Swaps in a minibinder against very short patch repair endonuclease

The target is very short patch repair endonuclease from Pseudomonadota.

Target sequence: MTDVHSKPVRRKNMKAVRAKNTKPELLVRKLLHGAGYRYRLHVKNLPGTPDIVLPKYKVVIFVHGCFWHMHDCALFRLPATRTDWWRQKLTENRLRSEAAEDFLRELGWRVVIVWECSLKGQAKLEPGDVLDKFTSWLSGSTSFLEIPESKFSSLI

Starting binder sequence: NEAEREALKAITRALFAEAVAVQKILDEAAANPDSGLTKKDIKALKKILRALIKGVKKVLGLLYGGGDDDDFNN

This is the structural model for those sequences.
Amino acid sequence: MTDVHSKPVRRKNMKAVRAKNTKPELLVRKLLHGAGYRYRLHVKNLPGTPDIVLPKYKVVIFVHGCFWHMHDCALFRLPATRTDWWRQKLTENRLRSEAAEDFLRELGWRVVIVWECSLKGQAKLEPGDVLDKFTSWLSGSTSFLEIPESKFSSLI
Amino acid sequence: NEAEREALKAITRALFAEAVAVQKILDEAAANPDSGLTKKDIKALKKILRALIKGVKKVLGLLYGGGDDDDFNN
């Protein structure tokens, strides 16, 4: 059906291609597929190149690595070596992602962040619970969802 | 340098604002068939919107260079 399993897609962004189709991302796709959602992958014409796009609902989903986005959770620790270099690198990455996410919302997209820590580790959620949170939120009207929910309880 | 970064931030905001404005015009036209826009006008605006989005992505890449490190676990 899809050729995501074929020979590696050689593109200018070899590093970005290798970073696509992560294990958490594949899990989220499996959940969506099993629930009957239709989606497109890695649409490059959108800010941030969301991992998963549901055009029917005008929804984008980012499956964020907790390390790369400095998520406040057990999966993120700032490296003890070259700490200032890593802090700057990860901060730049977070700022770029946040700018793209804000831009998408201003363009009328509903944005979902599925954090890696909801899918693996000690604080992982049951896959059915992740799907239920998404489906329940989809029936509402808010434009932003994080799974798991932010500790600061402020949703934008 | 810092001056260059601030200029890029200003450019990003300008492109972003223009994209949002174009999107709002398209949304209004979709909600109101009597908006005065032809199908040709709508097609042209969609093309402009795509170019603005591409511009924003470019400037964000320049601002946050080295920028292949977003949401991936490697």

Every structure and every effect on binding described here comes from computation, not from experiment.

Design 1. Problem: Label the binder variant F16Y, G67S, F72L as a gain, a loss or neutral for binding. Solution: A predicted loss, so the starting binder remains the incumbent, the best design so far. Its F16, on the first helix, rests against target F103 and E106, while its loop residues G67 and F72 graze target R96 and W68, respectively. Tyrosine adds a polar hydroxyl to a packed ring, but the variant has no reliable pose to show whether that is the trouble.

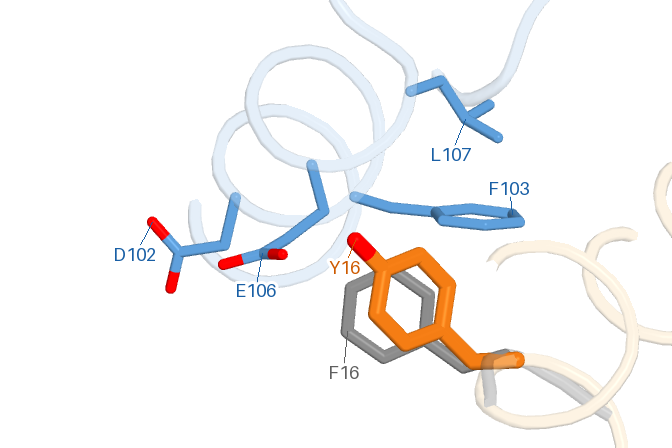
F16Y overlaid on the incumbent's pose, with the old side chain gray, the new one orange, and target D102, F103, E106 and L107 blue. Here and below, any dashes link polar atoms that lie close in one sampled model; the description keeps to bonds found in a majority of the models.

Design 2. Problem: What consequence do F16Y, F72Y and N73Q have for binding? Solution: Predicted binding becomes weaker, and the incumbent stays. Binder F72 and N73 only brush target W68 and G65 beforehand, and the variant cannot be placed with confidence. F16Y, shared with design 1, is a natural suspect, though it is never tested alone.

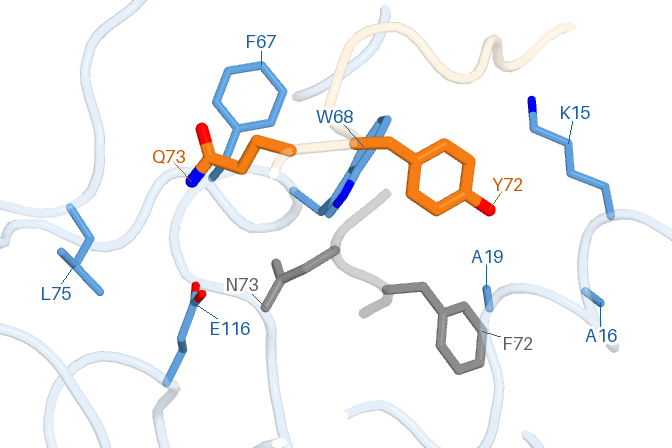
F72Y and N73Q overlaid on the incumbent's pose, with target residues including A19, F67 and W68.

Design 3. Problem: Would the V20F, Y64Q, D69Y variant bind more weakly than the incumbent, or more strongly? Solution: More weakly, by prediction, so the swaps are dropped. Binder V20 lies against target E106, and D69 skims target K15. Binder Y64, on the second helix, packs against target E92, L95 and R96, and its backbone hydrogen-bonds to R96. Glutamine could keep that bond but lacks the broad ring, while phenylalanine may crowd position 20. With no dependable pose, both remain inferences.

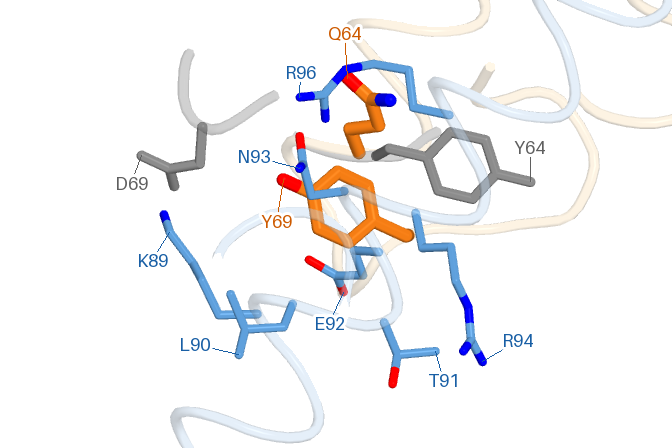
Y64Q and D69Y overlaid on the incumbent's pose, with target residues including E92, N93 and R96.

Design 4. Problem: Is F16K with N32S and N74Q a gain, a loss or neutral? Solution: A computed loss, leaving the incumbent in place. In the binder's loops, N32 has no lasting contact and N74 only grazes target R18, A19 and W68. Lysine at 16 gives up a ring for a charge that could pair with target E106, yet no convincing pose emerges. A positive charge there is apparently no guarantee.

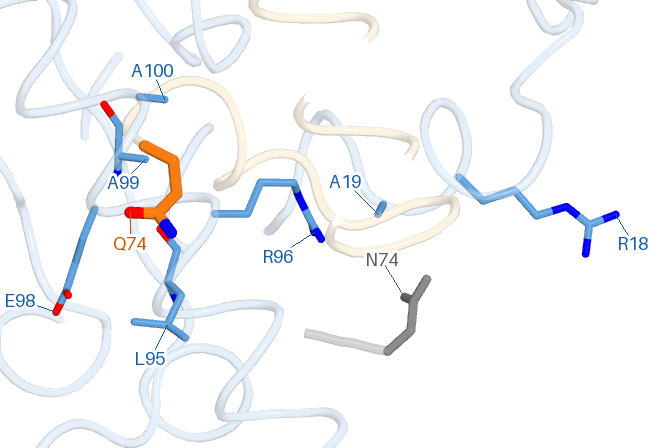
N74Q overlaid on the incumbent's pose, with target residues including R18, A19 and R96.

Design 5. Problem: What do F16R, R50N and F72L do to binding? Solution: Predicted binding becomes far stronger, and all three swaps pass into the new incumbent. Binder R16 still packs against target F103 and now forms a salt bridge with E106. Arginine plausibly suits this spot because its long stem and flat, charged tip can serve a ring and an acid together. Binder N50 gains a faint contact with target N45, and position 72 goes from brushing target W68 to packing against N93. The credit cannot be divided among the swaps.

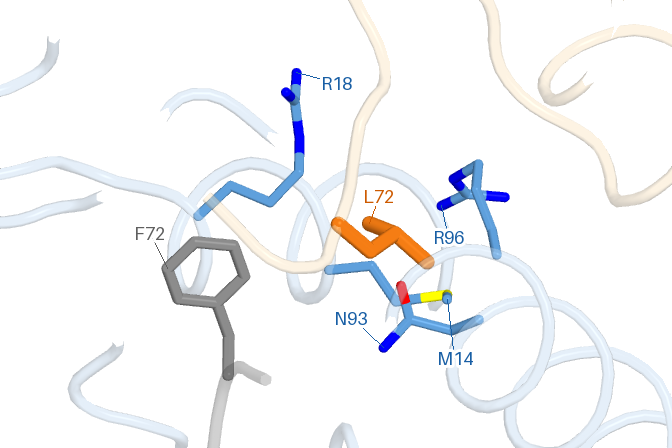
F72L with the old binder overlaid on the new pose, showing target M14, R18, N93 and R96.

Design 6. Problem: Would R16F, D27N and V59I make binding weaker or stronger? Solution: Far weaker, as modelled, so the incumbent holds. Phenylalanine cannot form binder R16's salt bridge to target E106. D27N removes a negative charge close to target K58, while binder V59 has no regular contact to lose. The missing charges may explain the drop, but the variant's placement is too uncertain to tell.

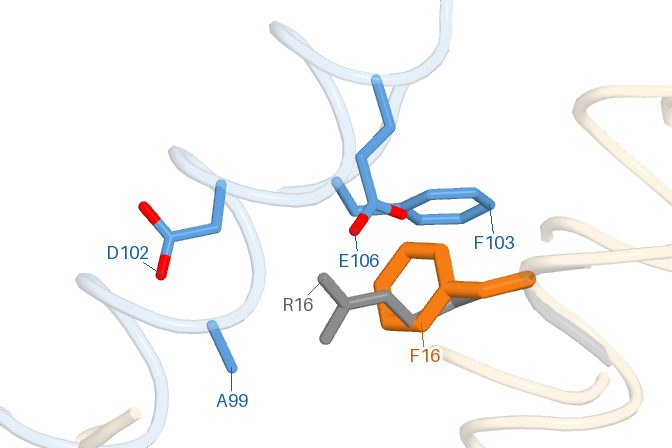
R16F overlaid on the incumbent's pose, with target A99, D102, F103 and E106.

Design 7. Problem: Label A19V, K57W, D71E as a gain, a loss or neutral. Solution: A large predicted loss, and nothing carries forward. Binder A19 sits against target F103, where branched valine may not fit. Binder K57 lies on target P47 and hydrogen-bonds to T49 and the K44 backbone, links that rigid tryptophan would struggle to copy. Binder D71 merely skims target R96. No trustworthy pose is available to check these ideas.

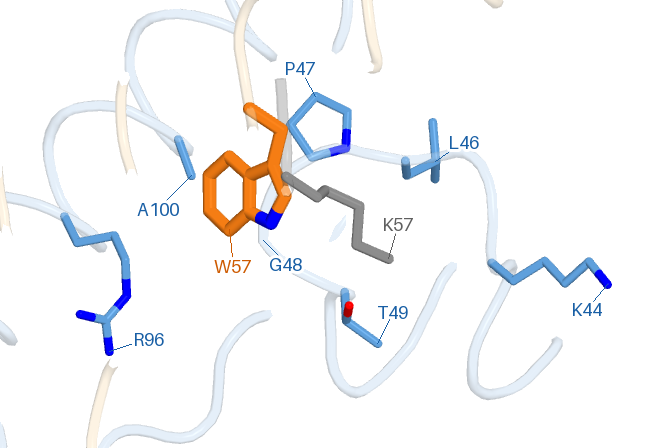
K57W with target residues including K44, P47 and T49.

Design 8. Problem: What consequence do I53F, D71E and N73D have? Solution: Binding is predicted to strengthen, making this the incumbent. On the second helix, binder F53 keeps isoleucine's contacts with target P47, F103 and L107 but loses L46. Binder E71 loses a faint contact with target R96, and position 73 brushes target A19 instead of H69. Binder K57 also lets go of target K44, P47 and T49. A ring may suit the nonpolar patch, but these contacts do not readily explain the gain.

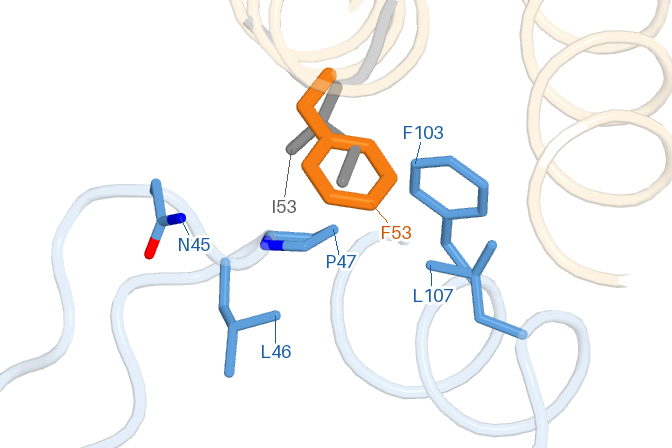
I53F with target N45, L46, P47, F103 and L107.

Design 9. Problem: Would the R16W, V20L, V56M variant bind more weakly or more strongly? Solution: Much more weakly, by prediction, and the incumbent stands. The binder adopts a different pose, with W16 against target P47, A100 and F103 and no bridge to E106. Binder L20 leaves target E106 to graze A99 and F103, and position 56 moves from target F103 to L107. The extra nonpolar bulk seems a poor substitute for the earlier fit.

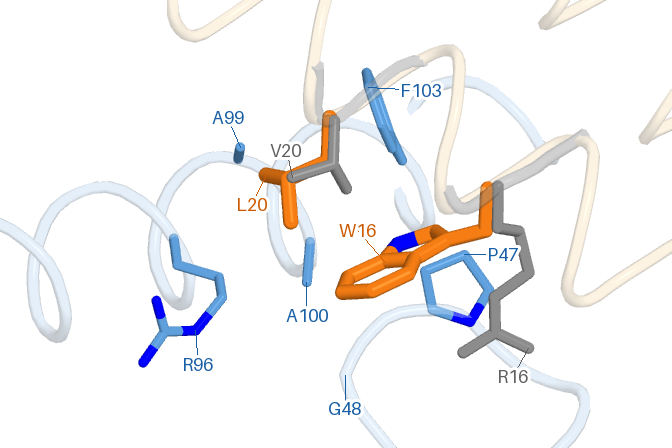
R16W and V20L with the old binder overlaid on the new pose, showing target residues including P47, A100 and F103.

Design 10. Problem: Do R16F, N50R and D73N amount to a gain, a loss or no change? Solution: A large computed loss, so these returns to starting residues are discarded. The pose shifts, and binder F16 keeps target F103 but cannot bridge to E106. Binder position 50 still brushes target N45, and position 73 loses only a light touch on target A19. The salt bridge is the clearest casualty, and so the likeliest cause.

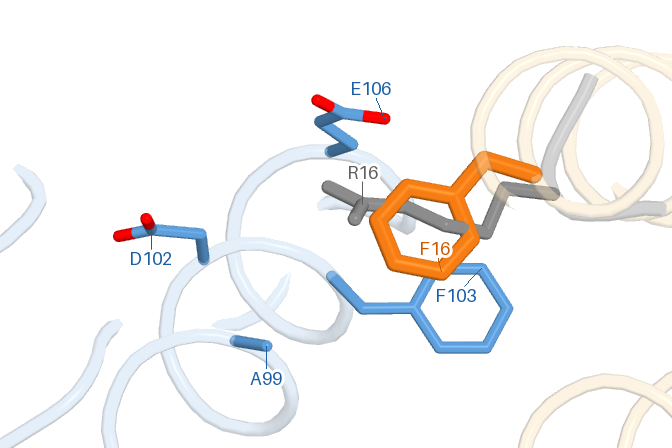
R16F with target A99, D102, F103 and E106.

Design 11. Problem: How do R16H, V20I and F53V affect binding? Solution: Modelled binding becomes far weaker, and the incumbent is kept. Histidine is shorter than arginine and mostly uncharged, making it a poorer partner for target E106. Isoleucine adds bulk beside that same acid, while valine offers less surface to target P47, F103 and L107. Any of these could matter, as the variant finds no reliable placement.

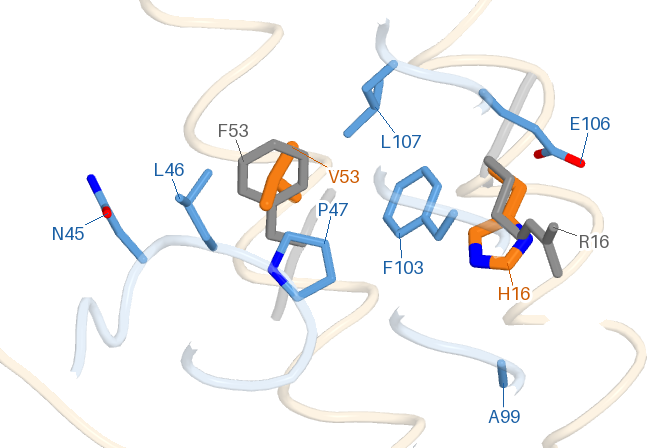
F53V and R16H with target residues including P47, F103, E106 and L107.

Design 12. Problem: Would V20F, E71P and L72A weaken binding or strengthen it? Solution: They are expected to weaken it greatly and are not kept. The pose shifts, and where binder V20 packs against target E106, F20 only skims E106 and L107. Binder A72 loses leucine's light contacts with target W68 and N93. Binder P71 newly grazes target K20, and binder F53 picks up target L46, without making up the difference. As in design 3, a ring may be too bulky for position 20.

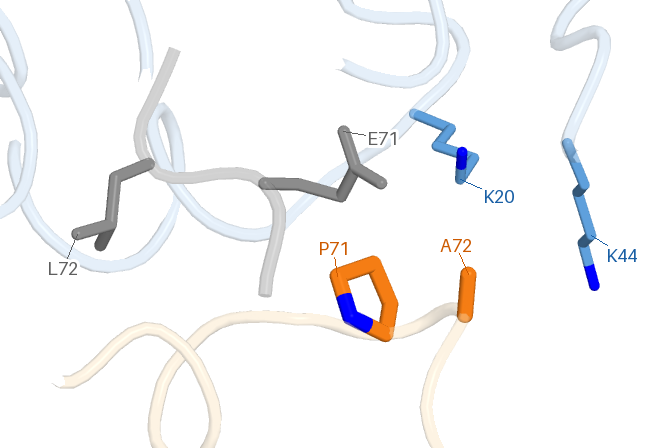
L72A and E71P with the old binder overlaid on the new pose, showing target K20 and K44.

Design 13. Problem: Label R16Y, N50R, E71D as a gain, a loss or neutral. Solution: A large predicted loss, with the incumbent unchanged. Binder N50 hardly reaches target N45 and E71 has no stable contact, whereas R16 engages target F103 and E106. Tyrosine cannot supply arginine's charge, which probably matters most, although no credible pose confirms it.

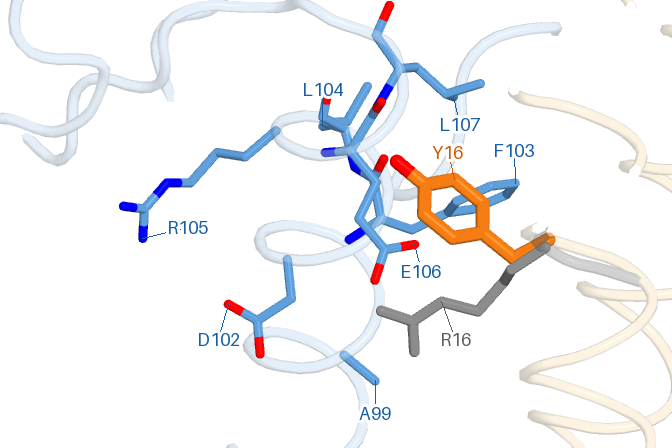
R16Y overlaid on the incumbent's pose, with target residues including F103 and E106.

Design 14. Problem: What follows for binding from R16I, F53D and E71D? Solution: Computed binding becomes far weaker, so the incumbent continues. Isoleucine cannot pair with target E106, and aspartate brings a charge to the nonpolar patch of target P47, F103 and L107, where shedding water would be costly. Both seem likelier causes than shortening the binder's unengaged E71, though the variant has no well-defined pose.

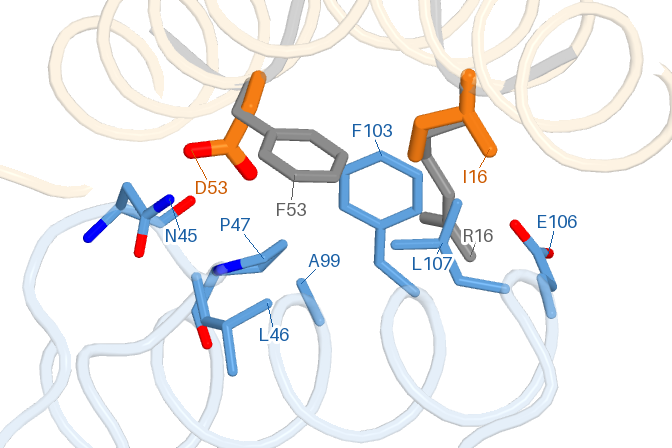
F53D and R16I overlaid on the incumbent's pose, with target residues including P47, F103, E106 and L107.

Design 15. Problem: Would the F53I, K57A, D73N variant bind more weakly or more strongly? Solution: More strongly, by prediction, and it becomes the incumbent. The pose shifts, yet binder I53 covers target P47, F103 and L107 as the ring did. Binder position 57 has no lasting contact before or after, and position 73 still brushes target A19. Trimming an idle lysine may let the helix settle, but the contacts leave the gain unexplained.

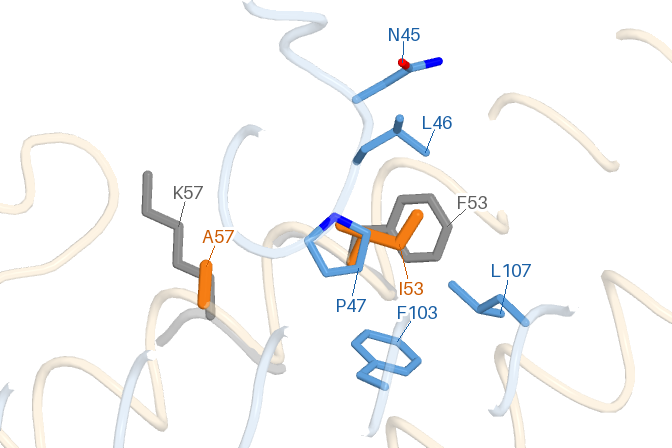
F53I and K57A with target N45, L46, P47, F103 and L107.

Design 16. Problem: Is R16L with L49F and L72F a gain, a loss or neutral? Solution: A large modelled loss, so the incumbent remains. Leucine at 16 could pack against target F103 but offers E106 no charge. Binder L49 only skims target L107, and binder L72 grazes target H69 and N93. Without a dependable pose, the effect of the new rings is unclear.

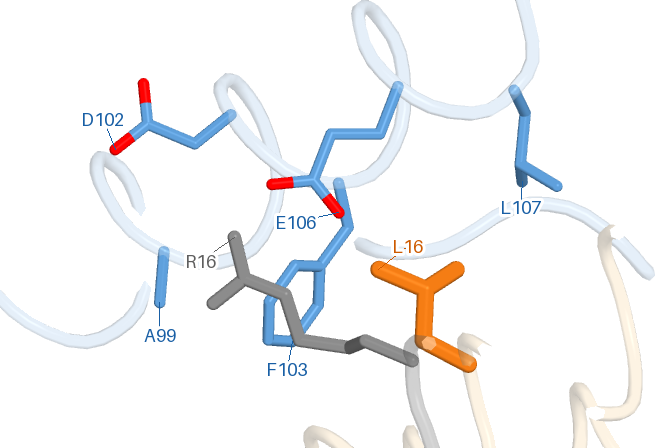
R16L with target A99, D102, F103, E106 and L107.

Design 15 is the best overall and is predicted to bind far more strongly than the starting binder. It carries F16R, R50N, K57A, D71E and F72L.

Final binder sequence: NEAEREALKAITRALRAEAVAVQKILDEAAANPDSGLTKKDIKALKKILNALIKGVAKVLGLLYGGGDDDELNN

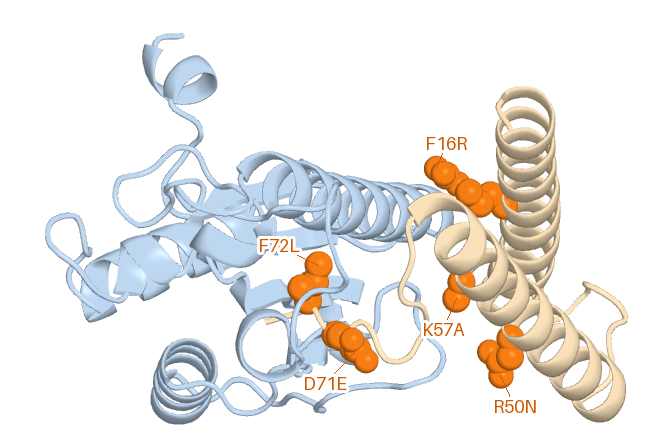
The whole final complex, with the target pale blue, the binder pale orange and side chains that differ from the start as orange spheres.

The predictions favor a binder whose two helices cover target F103 and its neighbors. On the first helix they favor arginine at 16, packing against target F103 and bridging to E106. Every design that replaces it fares far worse, though always alongside other swaps. Compact A19 and V20 meet target F103 and E106, Q23 rests on target L107, and acidic D27 forms a salt bridge with target K58.

On the second helix, they favor a sizable nonpolar residue at 53, isoleucine or phenylalanine, over target P47, F103 and L107. Binder V56 and L60 extend the packing to target F103 and A99, while lysine at 57 appears dispensable. The ring of binder Y64 lies across target E92, L95 and R96, and the backbones of binder Y64 and G65 hydrogen-bond to that arginine. Binder N74 packs against target W68, but the tail offers few clear rules. The predictions argue against losing arginine at 16 and, more tentatively, against adding bulk at 19, 20 or 56, putting a small or charged residue at 53, or removing the ring at 64.